User: The target is an adhesin from Methanobrevibacter sp.: MLYIDNDNNITLTRSDNATLELTVKDDGMTYDFSNDLVQFTVKRNTVTETVIFQKTFTAGVILIEPSDTSTLNYTDLVYDVQLIKQGGGVYTVIPPRKFTIAEEVNFNVTG

The starting antibody Fv, numbered sequentially along each chain, is: VH: DVQLQESGPSLVKPSQTLSLTCSVTGDSITNGYWSWIRKFPGNRLEYMGYVGYDGSTYYNPSLKSRISITRDTSKNQYYLDLNSVTTEDTATYYCANGMFVYWGQGTLVTVSA VL: DIVLTQSPATLSVTPGNSVSLSCRASQSIEGNLHWYQQKSHESPRLLIKFASKLQSGIPSRFSGSGSGTDFTLSINSVETEDFGMYFCQQLQLESTTFGGGTKLEIK

Computed backbone of the complex, before any changes:
């Protein structure tokens, strides 16, 4: 299950496949970022330097694969989206927001 | 028009520090990311790392304990220091912007006794 | 680390013929694959970005295709100025890697 709220906080069930599509607006108009490097970066929090995983948008989308989340020890992560123009300028498209890993609860677990 | 140019010594002795300068014109190094790349004999390219618009750095893990990338925004220059060099560090060194659209001409650095 | 494997290592071609160069990624990189040309005594030059998008100023005889792990650079009707090295790259600022290169030479 993938859920994105109005503030761009993401909840994704552990080990699920997800396709995330990005739309960038500039002055009410869709911005074409097909020439730009747009990176989706997940970290434990806003102060760590260690990247948990990173994806580059191609054709407006990224794919999150089961292996990206299956073995993580943390469920309350942060992500951002940064755009780097071909000329080098850097822009924050999505500032740090929550990336939460939801767990599947199995009520019929047997020992 | 963005231009980058490498400068520094062409010969360095083993165990010394290799130090290079990249001079940038046509844009400020406080905009975007600024990288170092090297090409070994035999044409293998290796990404070495960057310094960013905010002074943040990234270093290739293969070079982690030996590399430093710094900048001087007042001169619009950024720098590569590679410590404890060996003959295996002999390469052509390039600076480039973060999208690898603008490259310097490259400078050959030979490490030999 | 994402390893890019280019093949063949050397490709000999008579001008006027068409060629294809291969780049294979060790894991899926979707469309995040870029192609560079480097002639003798020159810096690398960007040809193709995001697998298939031709960079401004590059002749239309160059084209790129593929997604996921298998990518191809095609040169239709090779010209004498096309001889040199060709590199593929996956672009992430904190993990950029290059392929080992293909040398395109005159047959």
């Amino acid at each position: 299950m993938l859920y994105i709220d109005n503030d761009n906080n993401i909840t994704l069930t552990r080990s699920d496949n997800a396709t995330l599509e990005l739309t960038v607006k500039d002055d009410g108009m869709t911005y074409d970022f097909s020439n730009d490097l747009v990176q989706f970066t997940v970290k434990r929090n806003t102060v760590t330097e260690t990247v948990i995983f990173q994806k580059t948008f191609t054709a407006g989308v990224i794919l999150i694969e089961p292996s990206d989340t299956s073995t993580l020890n943390y469920t309350d992560l942060v992500y951002d989206v940064q755009l780097i123009k071909q000329g080098g300028g850097v822009y924050t498209v999505i500032p740090p927001r929550k990336f939460t890993i939801a767990e599947e609860v199995n009520f019929n677990v047997t020992g | 028009d963005v231009q980058l140019q490498e400068s520094g010594p062409s010969l360095v002795k083993p165990s010394q520090t290799l130090s290079l300068t990249c001079s940038v014109t046509g844009d400020s190094i406080t905009n975007g990311y600024w990288s170092w790349i090297r090409k070994f004999p035999g044409n293998r390219l290796e990404y070495m790392g960057y310094v960013g618009y905010d002074g943040s750095t990234y270093y290739n893990p293969s070079l982690k304990s030996r590399i430093s990338i710094t900048r001087d925004t007042s001169k619009n220059q950024y720098y590569l220091d590679l410590n404890s060099v060996t003959t295996e560090d002999t390469a052509t060194y390039y600076c480039a912007n973060g999208m690898f659209v603008y490259w310097g001409q490259g400078t050959l650095v030979t490490v030999s006794a | 680390d994402i390893v890019l494997t280019q093949s063949p290592a050397t490709l000999s071609v008579t001008p006027g013929n068409s060629v294809s160069l291969s780049c294979r990624a060790s894991q899926s990189i979707e469309g995040n694959l870029h192609w560079y040309q480097q002639k003798s005594h020159e810096s690398p030059r960007l040809l193709i970005k995001f697998a298939s998008k031709l960079q401004s100023g590059i002749p239309s005889r160059f084209s790129g295709s593929g997604s996921g792990t298998d990518f191809t650079l095609s040169i239709n009707s090779v010209e004498t100025e096309d001889f040199g090295m060709y590199f593929c790259q996956q672009l992430q600022l904190e993990s950029t890697t290059f392929g080992g290169g293909t040398k395109l030479e005159i047959k």

Expert: All structures and binding outcomes here are computed predictions rather than measurements.

User: Would the VL F50R/K53T variant bind the target less well than the starting sequence?

Expert: Yes, it is predicted to bind far less well. VL Phe50 rests against target Asp36 and Thr58, and VL Lys53 against target Asn35. The variant cannot be placed reliably, so its contacts are unknown. Losing the flat ring in CDR-L2 may matter, but either mutation could be responsible.

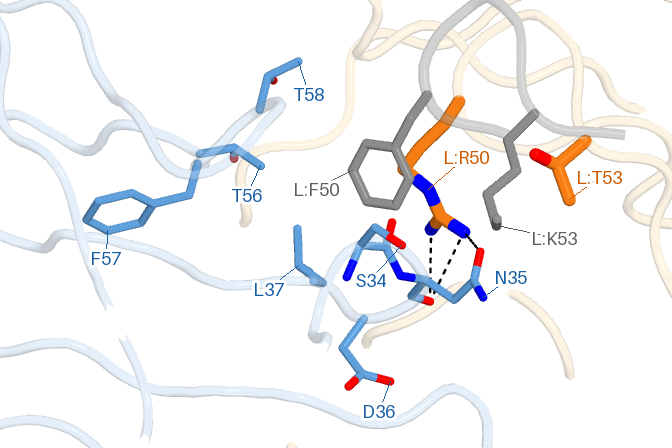
VL F50R/K53T is shown near target Asn35, Asp36 and Thr58, with old side chains gray, new ones orange and target residues blue. The close-ups each come from a single predicted structure, whose polar contacts are dashed; some don't hold up in repeat predictions, and the text doesn't count them.

User: Would you expect VL E30I/G31N to destabilise the complex?

Expert: Yes, the complex is predicted to be destabilised. In CDR-L1, VL Ile30 still touches target Leu63 but loses glutamate's hydrogen bond to that residue's backbone. VL Asn31 hydrogen-bonds to target Thr58, as the glycine backbone does in the starting design, while VL Lys53 loses contact with target Asn35. The starting design remains the parent sequence.

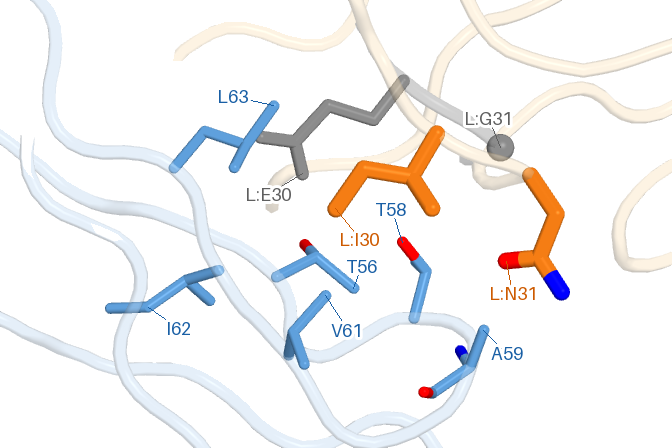
VL E30I/G31N is shown beside target Thr58 and Leu63.

User: Does VL E94T/S95R retain, exceed or fall short of the parent sequence's binding?

Expert: It exceeds it in the prediction, and both mutations carry forward. Originally, VL Glu94 only grazes target Val51 and Gln54, and VL Ser95 has no stable contact. Now VL Thr94 hydrogen-bonds to target Gln54 through backbone and side chain, and VL Arg95 bonds to the target Ile52 backbone. Hydrogen bonds also appear from the VL Leu93 backbone to target Gln54 and from VH Tyr53 to target Gln82. Together, the mutations seem to seat CDR-L3 better against this target strand.

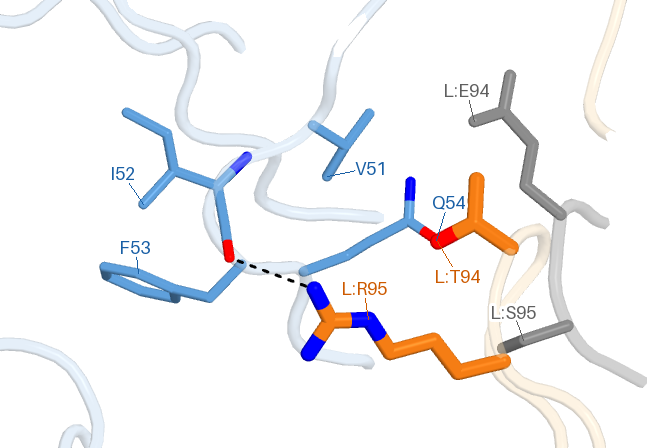
VL E94T/S95R is shown along target Val51 to Gln54.

User: Any binding penalty from VL L93F/R95L?

Expert: Yes, a large predicted penalty. VL Leu93 lies against target Gln39, its backbone bonding to target Gln39 and Gln54. No dependable arrangement emerges for the variant. Phenylalanine may crowd that spot, and leucine cannot reproduce the VL Arg95 side-chain bond to target Ile52.

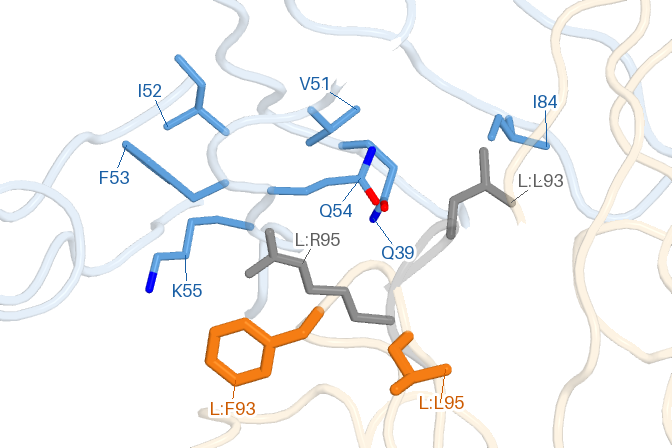
VL L93F/R95L is laid onto the parent's pose near target Gln39, Ile52 and Gln54.

User: Does VH Y33G/Y53D disrupt association with the target?

Expert: Yes, modelled association is severely disrupted. In the parent, both tyrosines hydrogen-bond to target Gln82 and touch target Val90, with VH Tyr33 also reaching target Ile84. The variant's position is uncertain, plausibly because neither glycine nor aspartate can cover this nonpolar patch as the rings do.

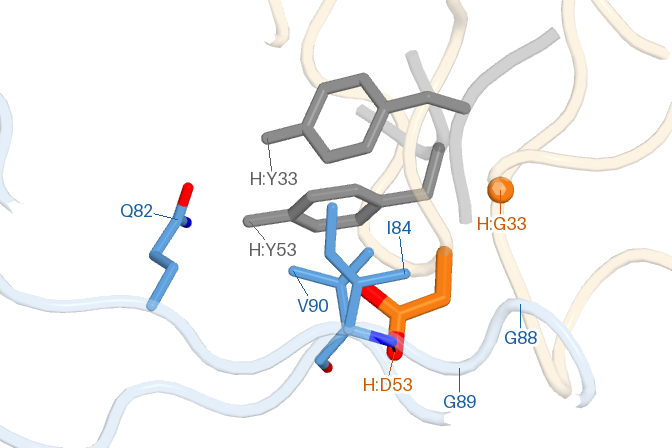
VH Y33G/Y53D is shown with target Gln82, Ile84 and Val90.

User: Is VH V101D/VL F50Y expected to increase affinity?

Expert: No, a large decrease is expected. VH Val101 in CDR-H3 normally meets target Gln86, while VL Phe50 covers target Asn35, Asp36 and Thr58. The variant has no trustworthy placement. Partly burying a new charge or hydroxyl could be costly, and this trial cannot separate the two.

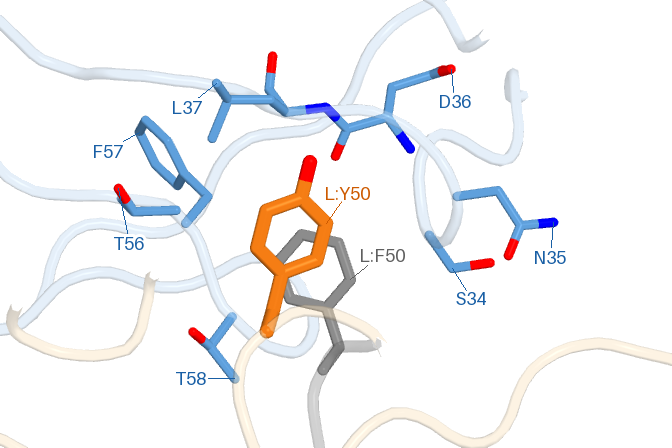
VL F50Y is shown near target Asn35, Asp36 and Thr58.

User: Would VL E30I/Q92I bind less well than the parent sequence?

Expert: No, it is predicted to bind better, and it becomes the parent sequence. Beforehand, VL Glu30 touches target Leu63 but sits near the like charge of target Glu65. Isoleucine removes that charge and nestles against target Thr58, Val61 and Leu63. VL Ile92 turns glutamine's glancing contacts into a firm one with target Gln54. E30I also features in the unfavorable second trial, so its companion mutation or the background evidently matters.

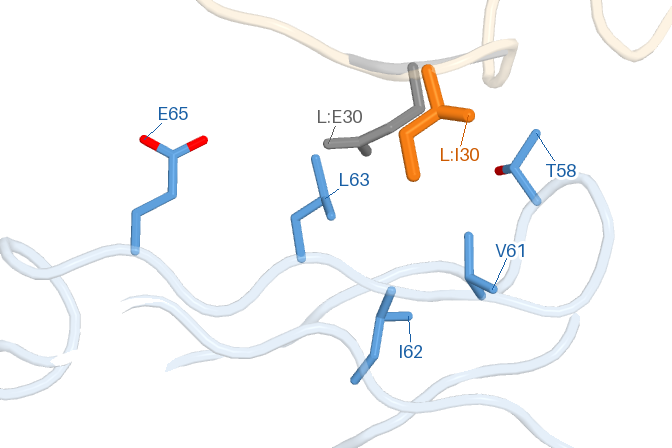
VL E30I is shown with target Thr58, Val61, Leu63 and Glu65.

User: Would you expect VH N31S/VL A51T to destabilise the complex?

Expert: No, the modelled complex is likely stabilised, and both mutations join the parent sequence. VH Asn31 in CDR-H1 only brushes target Gly88, whereas the shorter serine hydrogen-bonds to its backbone. The bond from VL Arg95 to target Ile52 also reappears. VL position 51 has no steady target contact before or after, so serine offers the more visible explanation, though threonine could help indirectly.

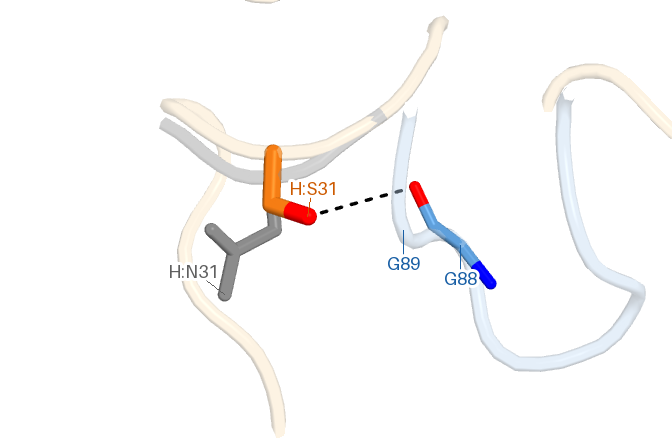
VH N31S is shown beside target Gly88 and Gly89.

User: Determine whether VL G31K/T94L retains, exceeds or falls short of the parent sequence's binding.

Expert: Its predicted binding falls far short. VL Gly31 skims target Thr58, and VL Thr94 both touches and hydrogen-bonds to target Gln54. The new contacts cannot be resolved, but leucine lacks threonine's hydroxyl, and lysine may be too large for glycine's place.

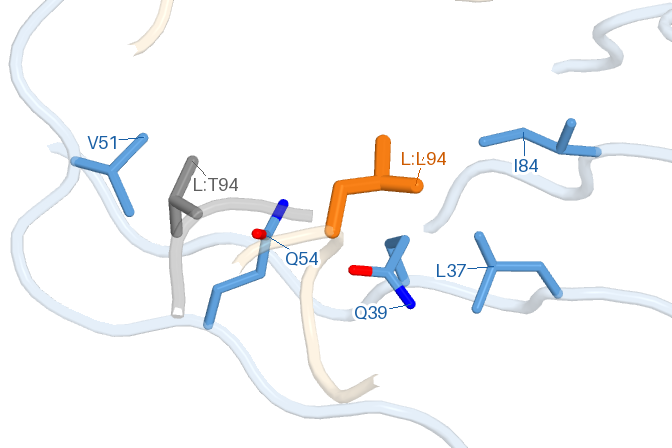
VL T94L is laid onto the parent's pose near target Val51 and Gln54.

User: Any binding penalty from VH Y33S/VL I92V?

Expert: Yes, the computed penalty is large. Serine removes the ring spanning target Gln82, Ile84 and Val90, while valine shortens the side chain beside target Gln54. No convincing complex results. The ring is the greater chemical loss, although neither mutation is tested alone.

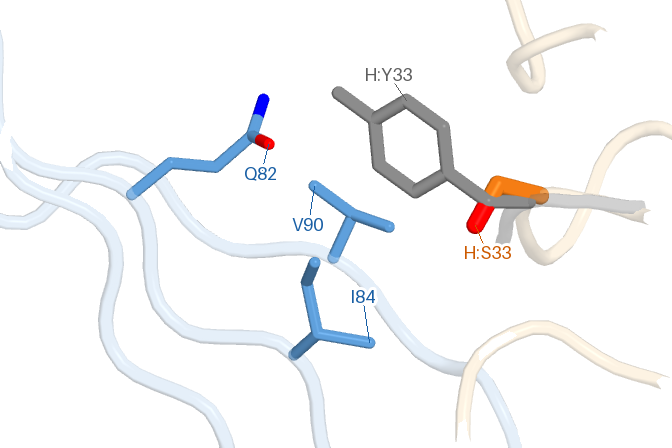
VH Y33S is laid onto the parent's pose beside target Gln82, Ile84 and Val90.

User: Does VL G31A/R95Y disrupt association?

Expert: Yes, strong disruption is predicted. VL Ala31, like glycine, only skims target Thr58. VL Tyr95 gives up arginine's bond to the target Ile52 backbone and finds no lasting contact, while VL Leu93 loses touch with target Leu37 and Ile84. Arginine's long, hydrogen-bonding side chain may therefore help hold CDR-L3 in place, though alanine could share the blame.

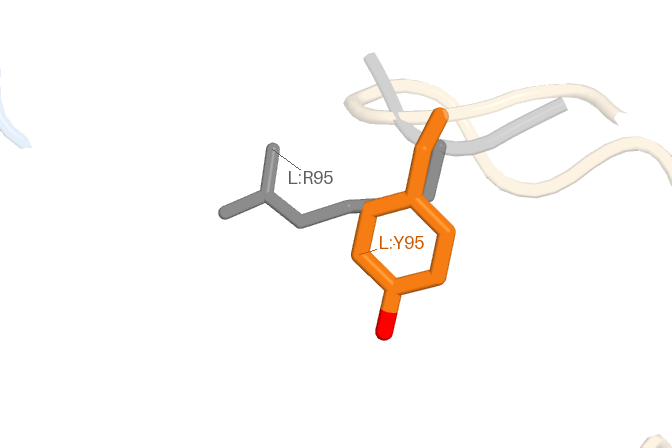
VL R95Y is shown with the old binder laid onto the new pose, and no target residue near enough to draw.

User: Is VH Y102I/VL I30T expected to increase affinity?

Expert: No, essentially no change is expected, and the parent sequence stays. VH position 102 only grazes target Gln86 with either residue. VL Thr30 keeps contact with target Leu63, loses target Val61 and hydrogen-bonds to target Thr58. Gains elsewhere include a bond from VH Asn97 to the target Gln86 backbone, but VH Ser31, VL Lys49 and VL Arg95 lose their hydrogen bonds to the target. The changes appear to cancel.

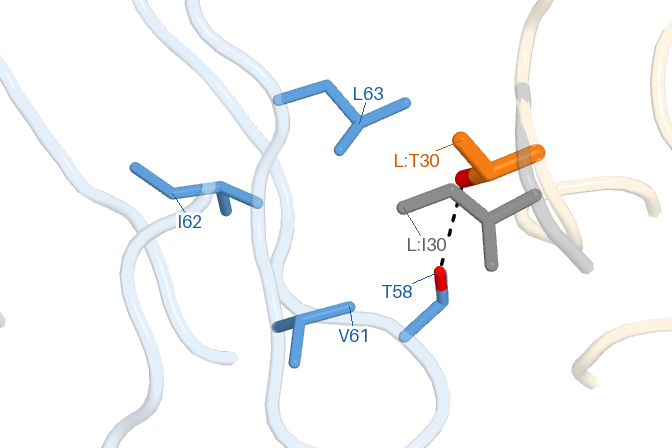
VL I30T is shown with target Thr58, Val61 and Leu63.

User: Would VH Y33T/VL I30L bind less well than the parent sequence?

Expert: Yes, far less well by prediction. The variant's binding geometry is unclear. Threonine keeps a hydroxyl at VH position 33 but probably lacks the reach to bond to target Gln82 while covering target Ile84 and Val90. Leucine stays nonpolar, although its different branching may fit target Val61 and Leu63 less neatly.

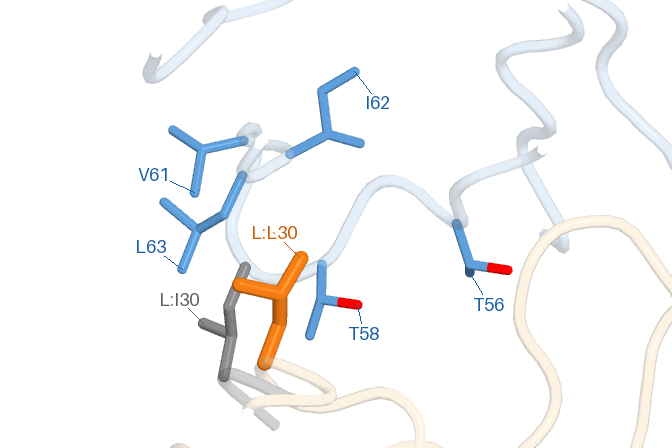
VL I30L is laid onto the parent's pose near target Thr58, Val61 and Leu63.

User: Would you expect VH Y33S/Y102I to destabilise the complex?

Expert: Yes, severe destabilisation is predicted, with no reliable placement. VH Tyr102 is marginal beside target Gln86, and Y102I is tolerated alongside VL I30T. That points toward the loss of VH Tyr33 and its grip around target Gln82, consistent with the other trials replacing it.

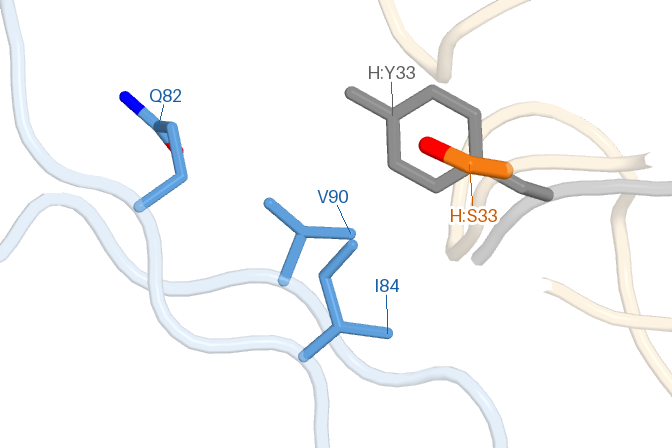
VH Y33S is shown with target Gln82, Ile84 and Val90.

User: Does VL S28V/N32S retain, exceed or fall short of the parent sequence's binding?

Expert: It falls far short in the model. VL position 28 stays peripheral, brushing target Glu65 instead of Leu63. VL Asn32 contacts target Thr56 and Thr58, but the smaller serine keeps only Thr56. VL Ile30 also trades its side-chain contact with target Thr58 for a backbone hydrogen bond. A looser fit there may contribute, but these modest shifts do not fully explain the drop.

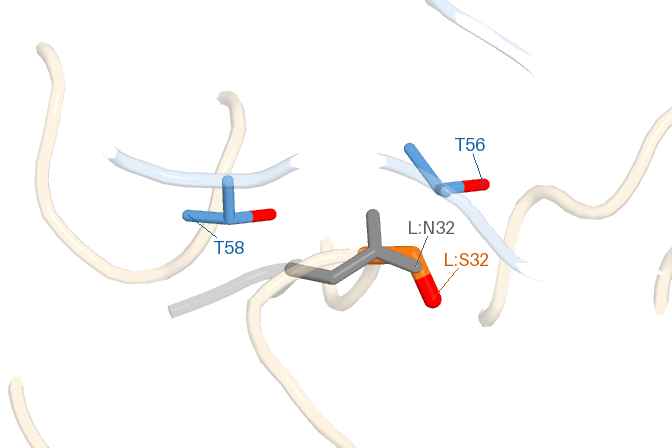
VL N32S is shown beside target Thr56 and Thr58.

User: Any binding penalty from VL F50Y/Q55K?

Expert: Yes, a heavy one is predicted. VL Phe50 lies against target Asn35 and Asp36, while VL Gln55 hardly reaches target Gln86. The variant's contacts are undetermined. Both trials containing F50Y fare badly, suggesting that the extra hydroxyl fits poorly, though each includes another mutation.

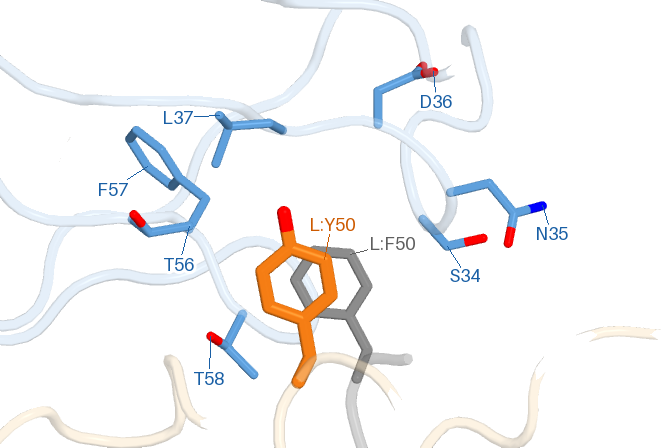
VL F50Y is shown beside target Ser34 to Leu37.

User: Does VL I30G/N32D disrupt association?

Expert: Yes, computed association is badly disrupted, leaving no well-defined complex. Glycine removes the side chain covering target Thr58, Val61 and Leu63. Aspartate puts a charge where neutral asparagine meets target Thr56 and Thr58, which may make shedding water more costly.

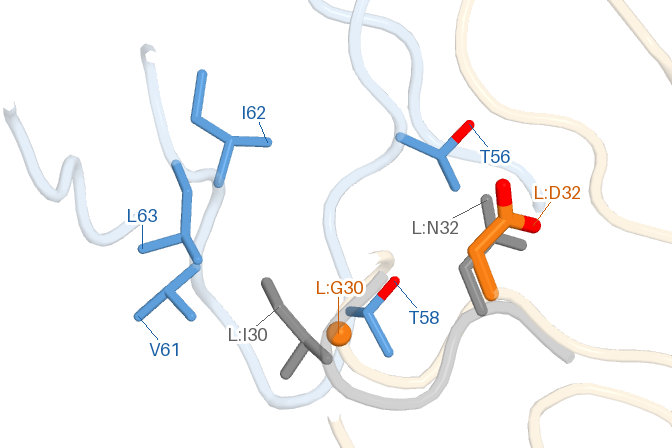
VL I30G/N32D is laid onto the parent's pose near target Thr56, Thr58, Val61 and Leu63.

User: Is VH Y53R/VL L91P expected to increase affinity?

Expert: No, a steep decrease is expected. VH Tyr53 bonds to target Gln82 and touches target Val90, while VL Leu91 meets target Leu37 and bonds through its backbone to target Thr56. The variant cannot be positioned with confidence. Arginine may substitute poorly for the ring, and proline, which restricts the backbone and lacks an amide hydrogen, may distort CDR-L3.

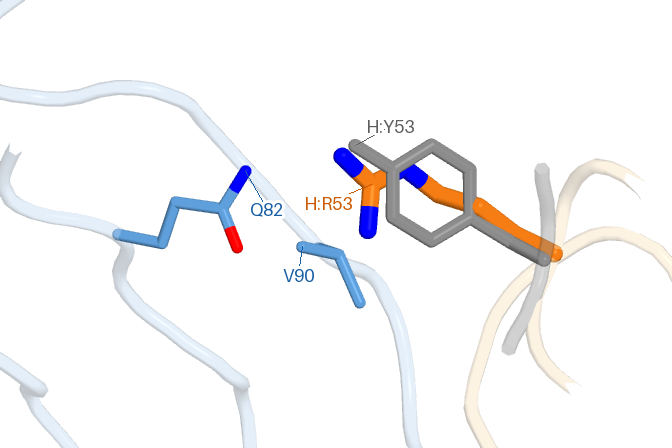
VH Y53R is shown with target Gln82 and Val90.

User: Which design is best overall?

Expert: The design carrying VH N31S and VL E30I/A51T/Q92I/E94T/S95R, which is predicted to bind far better than the start: VH: DVQLQESGPSLVKPSQTLSLTCSVTGDSITSGYWSWIRKFPGNRLEYMGYVGYDGSTYYNPSLKSRISITRDTSKNQYYLDLNSVTTEDTATYYCANGMFVYWGQGTLVTVSA VL: DIVLTQSPATLSVTPGNSVSLSCRASQSIIGNLHWYQQKSHESPRLLIKFTSKLQSGIPSRFSGSGSGTDFTLSINSVETEDFGMYFCQQLILTRTTFGGGTKLEIK

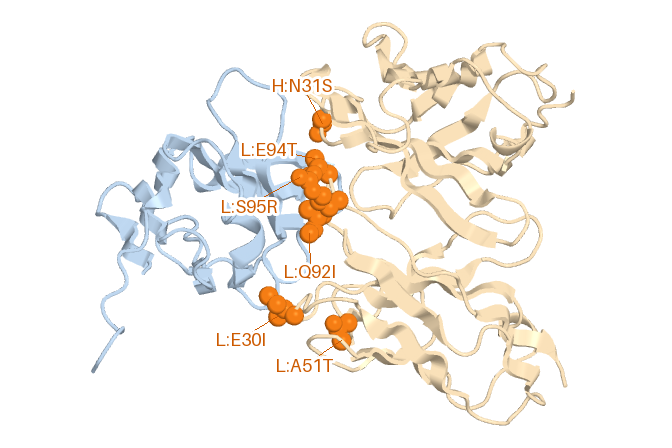
The whole complex is shown with the target pale blue, the binder pale orange and side chains differing from the start as orange spheres.

User: What does this target want from a binder?

Expert: In VH, the predictions favor tyrosines at 33 and 53, which combine nonpolar contact around target Val90 with hydrogen bonds to target Gln82. Small residues, VH Ser31 and Gly32, engage the target Gly88 backbone, while nonpolar VH Met99 and Val101 meet target Gln86.

In VL, they favor an uncharged, branched residue at 30 beside target Leu63, with isoleucine preferred in the best design and threonine apparently tolerated. They also favor keeping VL Gly31, Asn32 and Phe50. CDR-L3 does best with aliphatic residues at 91 to 93, threonine at 94 to bond to target Gln54, and arginine at 95 to reach the target Ile52 backbone.

The predictions argue against replacing VH Tyr33 or Tyr53, enlarging VL Gly31, adding polarity at VL 50, or putting bulky hydrophobic residues at VL 94 and 95. Because every trial pairs mutations, these preferences for individual positions remain inferences.